# Shaping an antibody against a bacterial tRNA-modifying enzyme

The target was a Bacteroidota protein annotated as S-adenosylmethionine tRNA ribosyltransferase, possibly a single domain of it. The binding site was mostly helical, covering the N-terminal helix and its surroundings.

Target sequence: MQHYEEIATTILSTATHRGAEKSTCPSEIARMLFPDNWRNHMQDVREVATDLHKKGSVVITQKGVPVDVEHMKGPVRIKISKIN

Starting antibody Fv: VH: EVQLLESGGGLVQPGGSLRLSCAASGFTIDIVLMSWVRQAPGKGLEWVSSIITIVGTTYYADSVKGRFTISRDNSKNTLYLQMNSLRAEDTAVYYCARLLEPPSPALGGEPVWGQGTTVTVSS VL: QAVLTQPASLSASPGASASLTCTLRSGISVGSKFIYWYQQKPGSPPQYLLRYYSDSSKQQGSGVPSRFSGSKDASANAGILLISGLQSEDEADYYCMIVLRYETVFGGGTKLTVL

Binder residues carry H: or L: for the heavy or light chain, numbered sequentially along each, while target residues have no prefix. All structures and binding outcomes here were computed, and none was measured.

## Around the target's E5 and E6

Round 1 tried H:L100->R, replacing a CDR-H3 leucine that rested against E5. Introducing it sharply decreased predicted affinity. The variant could not be placed reliably on the target. Arginine might seem a natural partner for glutamate, but this spot may need a smaller, nonpolar side chain.

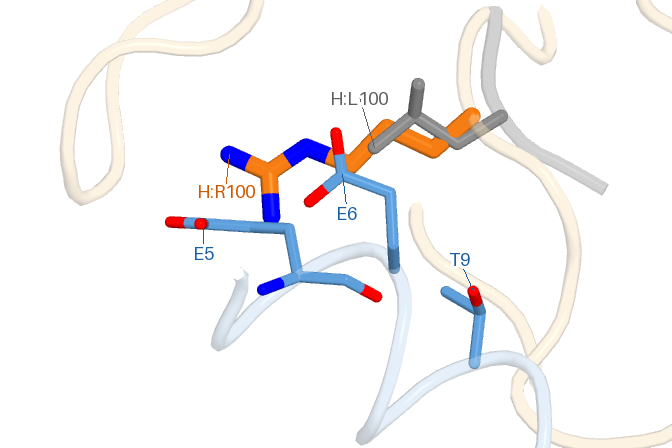
H:L100->R is overlaid on the earlier pose near E5, E6 and T9, with the old side chain gray, the new one orange and target residues blue. Only one of the repeated predictions is pictured each time, with dashes for its possible hydrogen bonds; the text follows the consensus of the predictions, so the two can differ.

Round 2 made L:Y36->F at a CDR-L1 tyrosine that only grazed E6. The swap is worth a look because it severely impaired predicted binding. No dependable binding pose emerged. Phenylalanine lacks only the hydroxyl, so that group probably mattered more than the faint contact suggested.

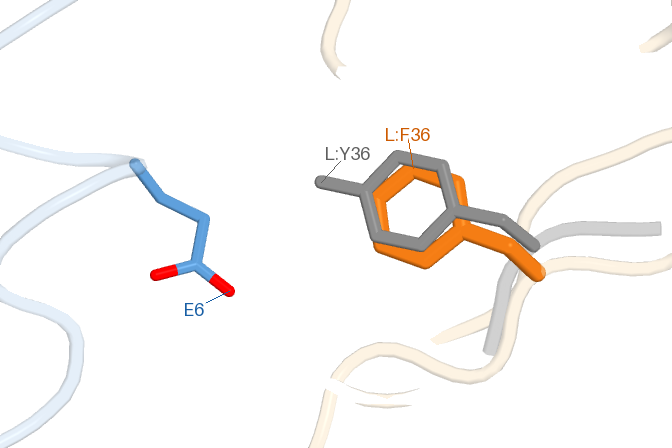
L:Y36->F is shown beside the target's E6.

Round 3 tested H:E110->S at a CDR-H3 glutamate with no lasting target contact. The outcome was a much more stable modelled complex, and the variant became the current lead. Serine made no steady contact either, but L:Y36 gained a hydrogen bond to E6, while L:S54 lost its bond to D36 and L:S57 left P35. Removing a negative charge may have eased the approach to this acidic patch.

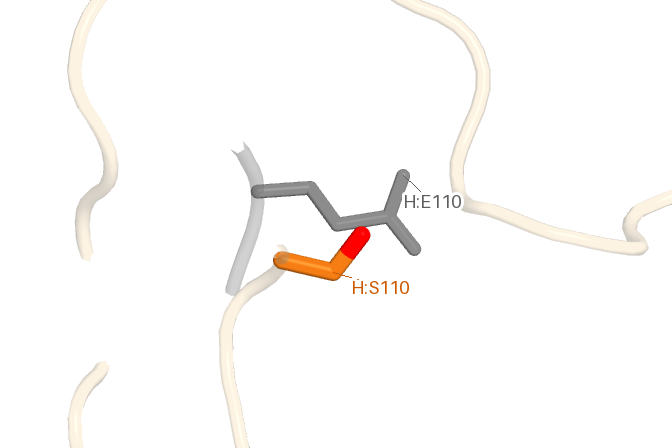
H:E110->S is shown with no target residue close enough to draw.

Round 4 combined H:I52->F + H:E101->N + L:V99->R. The isoleucine had brushed Y4 and L12, the glutamate had no steady partner, and the valine lay against E5. The variant was predicted to bind about as strongly as the current lead and was set aside. Phenylalanine packed against Y4, A8 and L12, asparagine skimmed T9, and arginine formed a salt bridge with E5. Gains and costs may have cancelled, but the swaps were not tested separately.

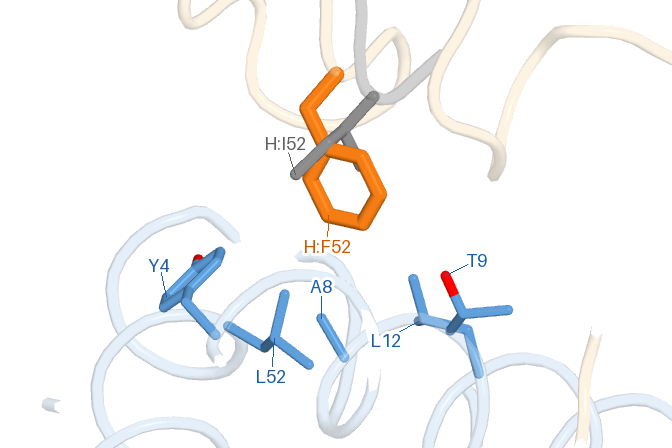
H:I52->F is shown with the target's Y4, A8, T9, L12 and L52.

## Along CDR-L1

Round 5 applied L:K33->S to a lysine that did not engage the target. The swap left the binder about equally potent in the model and was not kept. Serine also stayed clear. Elsewhere, L:S32 gained a hydrogen bond to Q2 and the contacts lost in round 3 returned, without evident benefit.

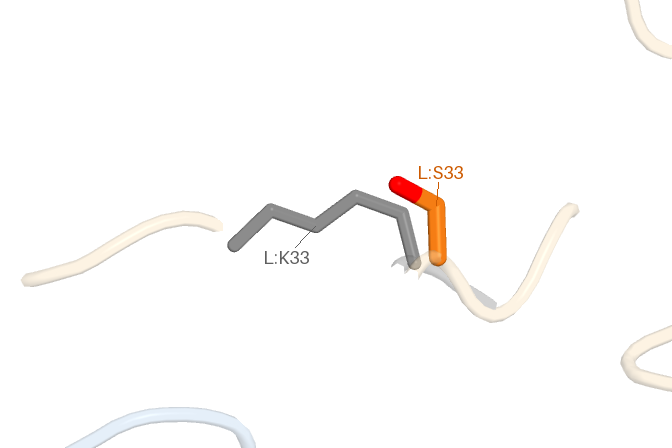
L:K33->S appears with no target residue in drawing range.

Round 6 tried L:Y36->S on the tyrosine now hydrogen-bonded to E6. Introducing serine greatly decreased predicted affinity. The position lost its hold on the target, and CDR-H2 contacts shifted: H:I54 traded S57 for I80, and H:V55 left K55. Together with round 2, this suggests a need for both the hydroxyl and the ring that carries it out to E6.

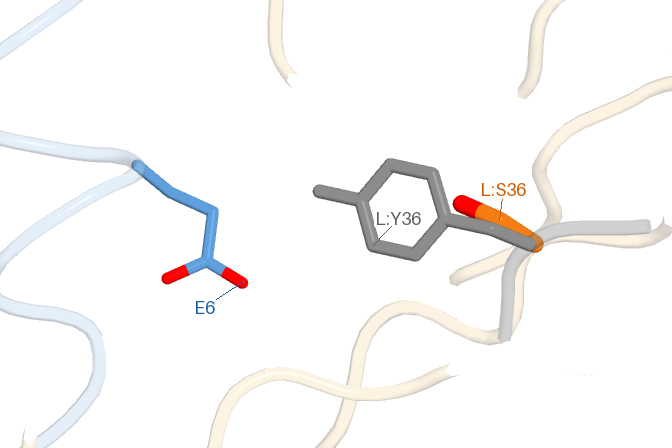
L:Y36->S is shown with the target's E6.

## The heavy-chain loops

Round 7 made H:E101->P at another CDR-H3 glutamate lacking a steady contact. The swap improved predicted binding and joined the current lead. Proline found no partner itself, but H:P103 moved from M32 to S13, and H:L100 slipped off E5. Proline restricts the backbone and may have favored a useful loop shape. Charge removal is a less certain explanation, since the round 4 combination also removed this charge without a net gain.

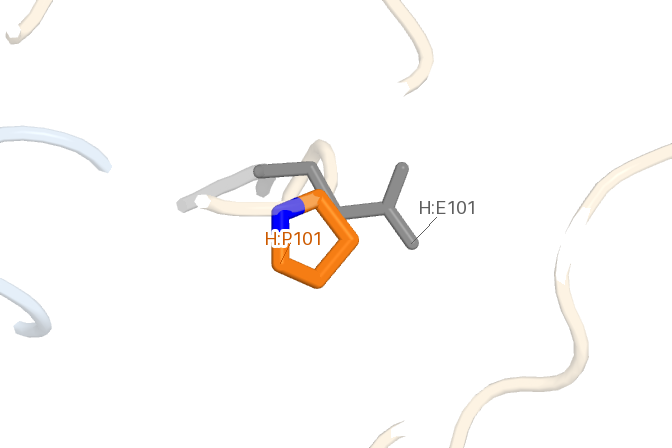
H:E101->P is shown with no target residue near enough to include.

Round 8 tested H:Y59->R at a CDR-H2 tyrosine that lightly touched Y4 and E5. The result was a more stable predicted complex, and the swap was carried forward. Arginine formed a salt bridge with E5, while H:L33 and H:L100 settled against the same residue. Its long, positively charged side chain probably suited the glutamate better than the neutral ring had.

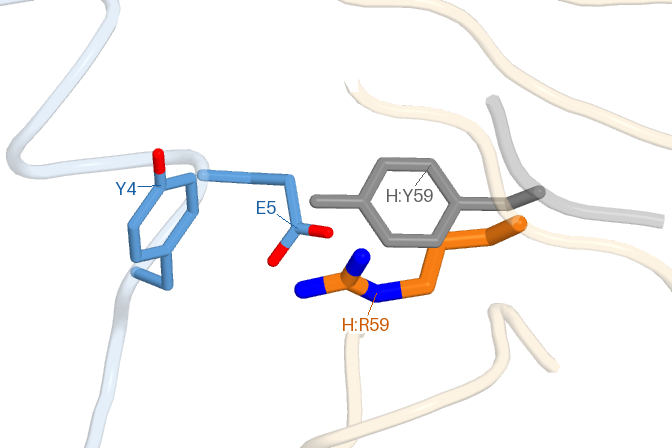
H:Y59->R is shown beside the target's Y4 and E5.

## Both sides of the N-terminal helix

Round 9 combined H:V55->A + L:F34->I + L:L100->W. The valine had leaned on K55, the phenylalanine sat among the target's H3, E6, L33 and F34, and the leucine just reached E5. This variant was predicted to bind far less strongly than the current lead. Its placement was too uncertain to read contacts from. Lost packing or crowding by tryptophan could be responsible, and no single swap can take the blame.

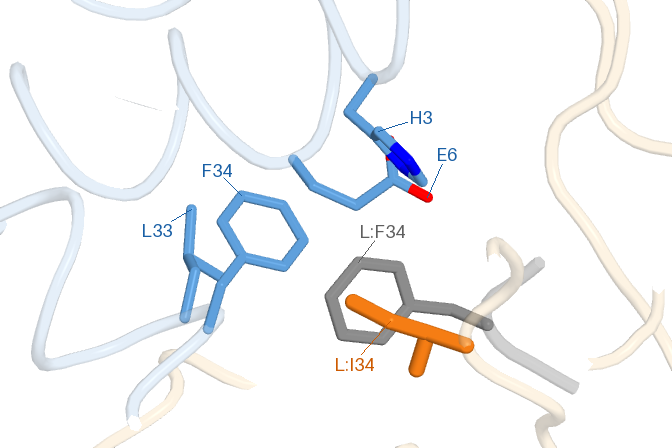
L:F34->I is shown among the target's H3, E6, L33 and F34.

Round 10 tried H:R59->H on the arginine paired with E5. The swap rendered the binder less potent in the model, so arginine stayed. Histidine made only glancing contact with E5. Like the original tyrosine, it is mostly uncharged at neutral pH, which points to the salt bridge as arginine's advantage.

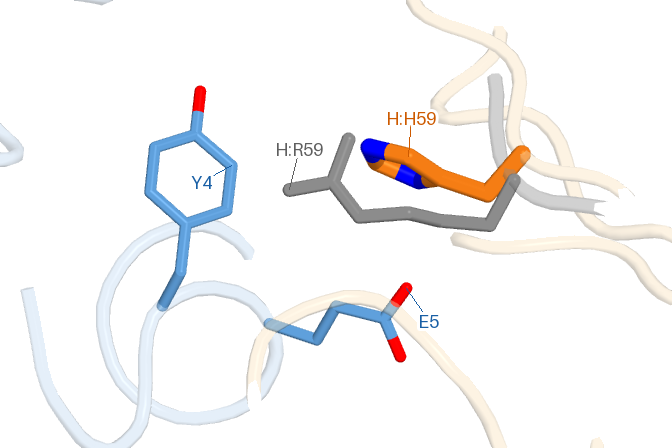
H:R59->H appears with the target's Y4 and E5.

Round 11 made H:I31->Y at a CDR-H1 isoleucine lying against T16. Introducing tyrosine left predicted affinity essentially unchanged, and the current lead stood. The ring reached S13 as well as T16, so this position apparently had room for bulk but gained little from it.

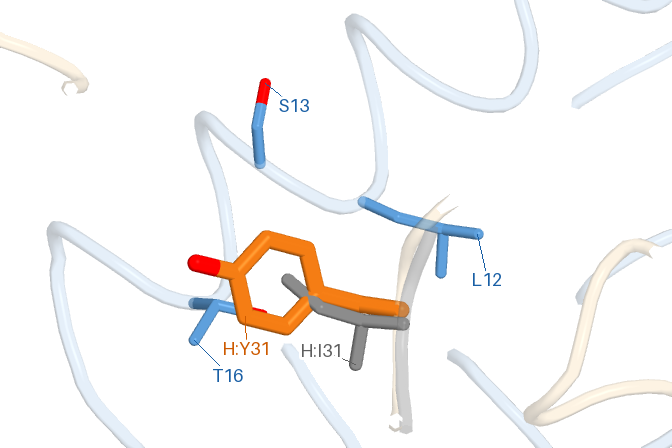
H:I31->Y is shown near the target's L12, S13 and T16.

Round 12 tested L:F34->T, changing only the ring nestled among the target's H3, E6, L33 and F34. The swap badly impaired predicted binding. As in round 9, no trustworthy pose was found. A small, polar threonine probably could not span the helix and neighboring hydrophobic residues as phenylalanine had.

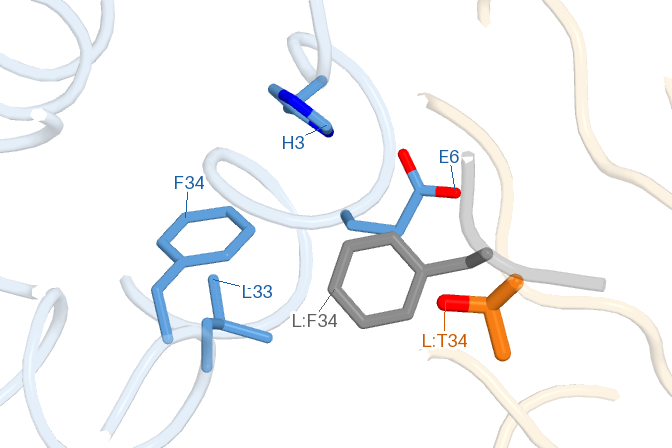
L:F34->T is shown with the target's H3, E6, L33 and F34.

## CDR-H3 against the helix

Round 13 applied H:L100->F to the leucine resting on E5. The outcome was a less stable modelled complex, and leucine was retained. Phenylalanine still touched E5, but L:S32 lost its backbone hydrogen bond to the target's H3, and L:S57 came off P35. The larger ring may have nudged the light chain out of position, consistent with the size limit suggested by arginine.

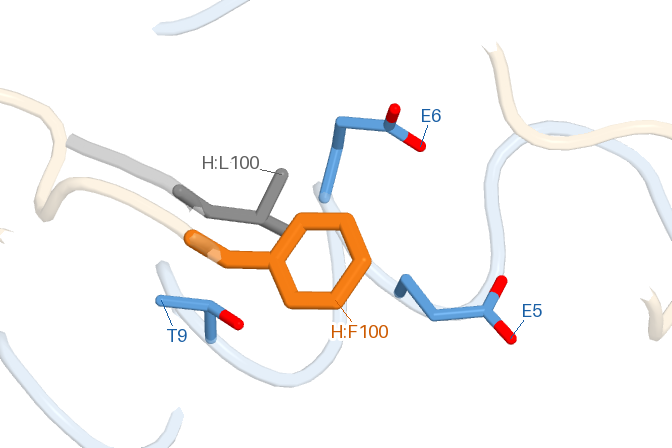
H:L100->F is shown near the target's E5, E6 and T9.

Round 14 combined H:T53->V + H:L107->Y + L:K33->S. Only the leucine had steady contacts, with T14 and H17. The variant was predicted to bind more strongly than the current lead and replaced it. Tyrosine covered S13, T14, H17 and M32, while the other two positions remained unengaged. H:I52 shifted from Y4 to T9, and L:S32 gained a hydrogen bond to Q2. Broader aromatic packing is a plausible reason, as L:K33->S alone had been neutral earlier, but neither heavy-chain swap was isolated.

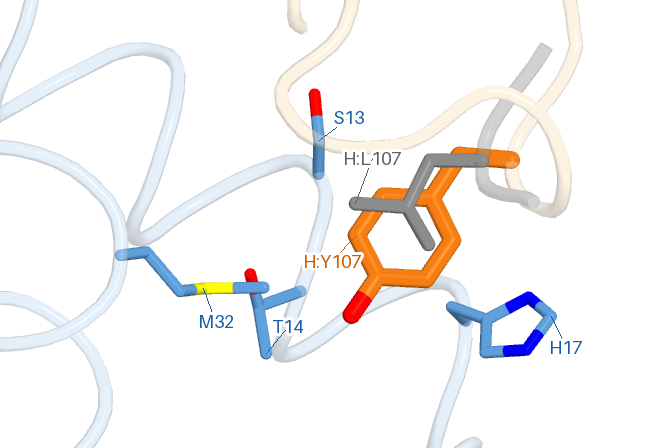
H:L107->Y is shown with the target's S13, T14, H17 and M32.

## At the target's N-terminus

Round 15 tried L:S32->L at a serine with a hydrogen bond to Q2 and a backbone hydrogen bond to the target's H3. The swap left the binder's expected potency about the same and was not adopted. Leucine made backbone hydrogen bonds with both residues, suggesting that the main chain did most of the work here.

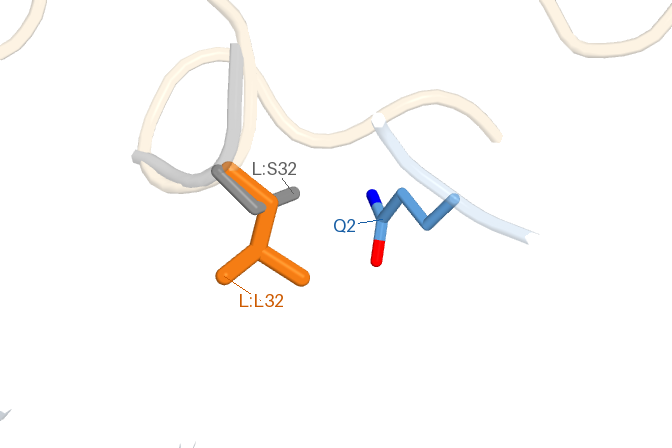
L:S32->L is shown beside the target's Q2.

## What this target wants from a binder

The best design came from round 14 and carried H:T53->V + H:Y59->R + H:E101->P + H:L107->Y + H:E110->S + L:K33->S. It was predicted to bind far better than the start, with a confidently modelled interface.

Its sequence: VH: EVQLLESGGGLVQPGGSLRLSCAASGFTIDIVLMSWVRQAPGKGLEWVSSIIVIVGTTRYADSVKGRFTISRDNSKNTLYLQMNSLRAEDTAVYYCARLLPPPSPAYGGSPVWGQGTTVTVSS VL: QAVLTQPASLSASPGASASLTCTLRSGISVGSSFIYWYQQKPGSPPQYLLRYYSDSSKQQGSGVPSRFSGSKDASANAGILLISGLQSEDEADYYCMIVLRYETVFGGGTKLTVL

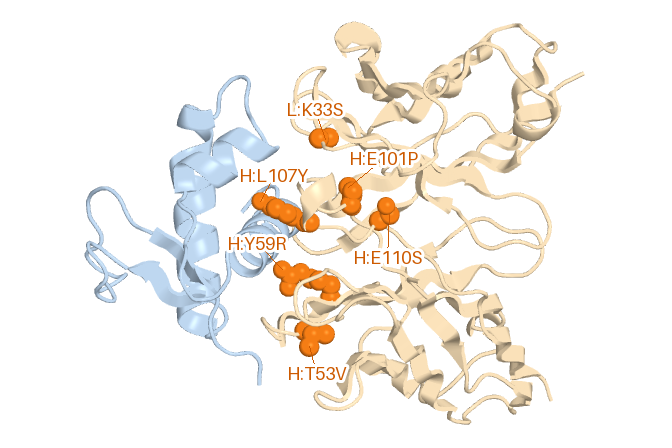
The whole final complex is shown with the target pale blue, the binder pale orange and side chains that differ from the start as orange spheres.

The predictions favored a binder built around the target's E5 and E6. E5 was best served by a positively charged arginine at H:59 and a compact, nonpolar leucine at H:100. E6 called for tyrosine's hydroxyl at L:36 and a phenylalanine at L:34 that also reached the target's L33 and F34. Tyrosine at H:107 covered more surface farther along the helix, though its benefit was seen only in combination.

Away from direct contact, the models preferred serine at H:110 and proline at H:101 over glutamate, while H:31 and L:32 tolerated the larger residues tried. They argued against restoring those CDR-H3 acids, enlarging H:L100, removing the charge at H:59, or trimming either L:F34 or L:Y36.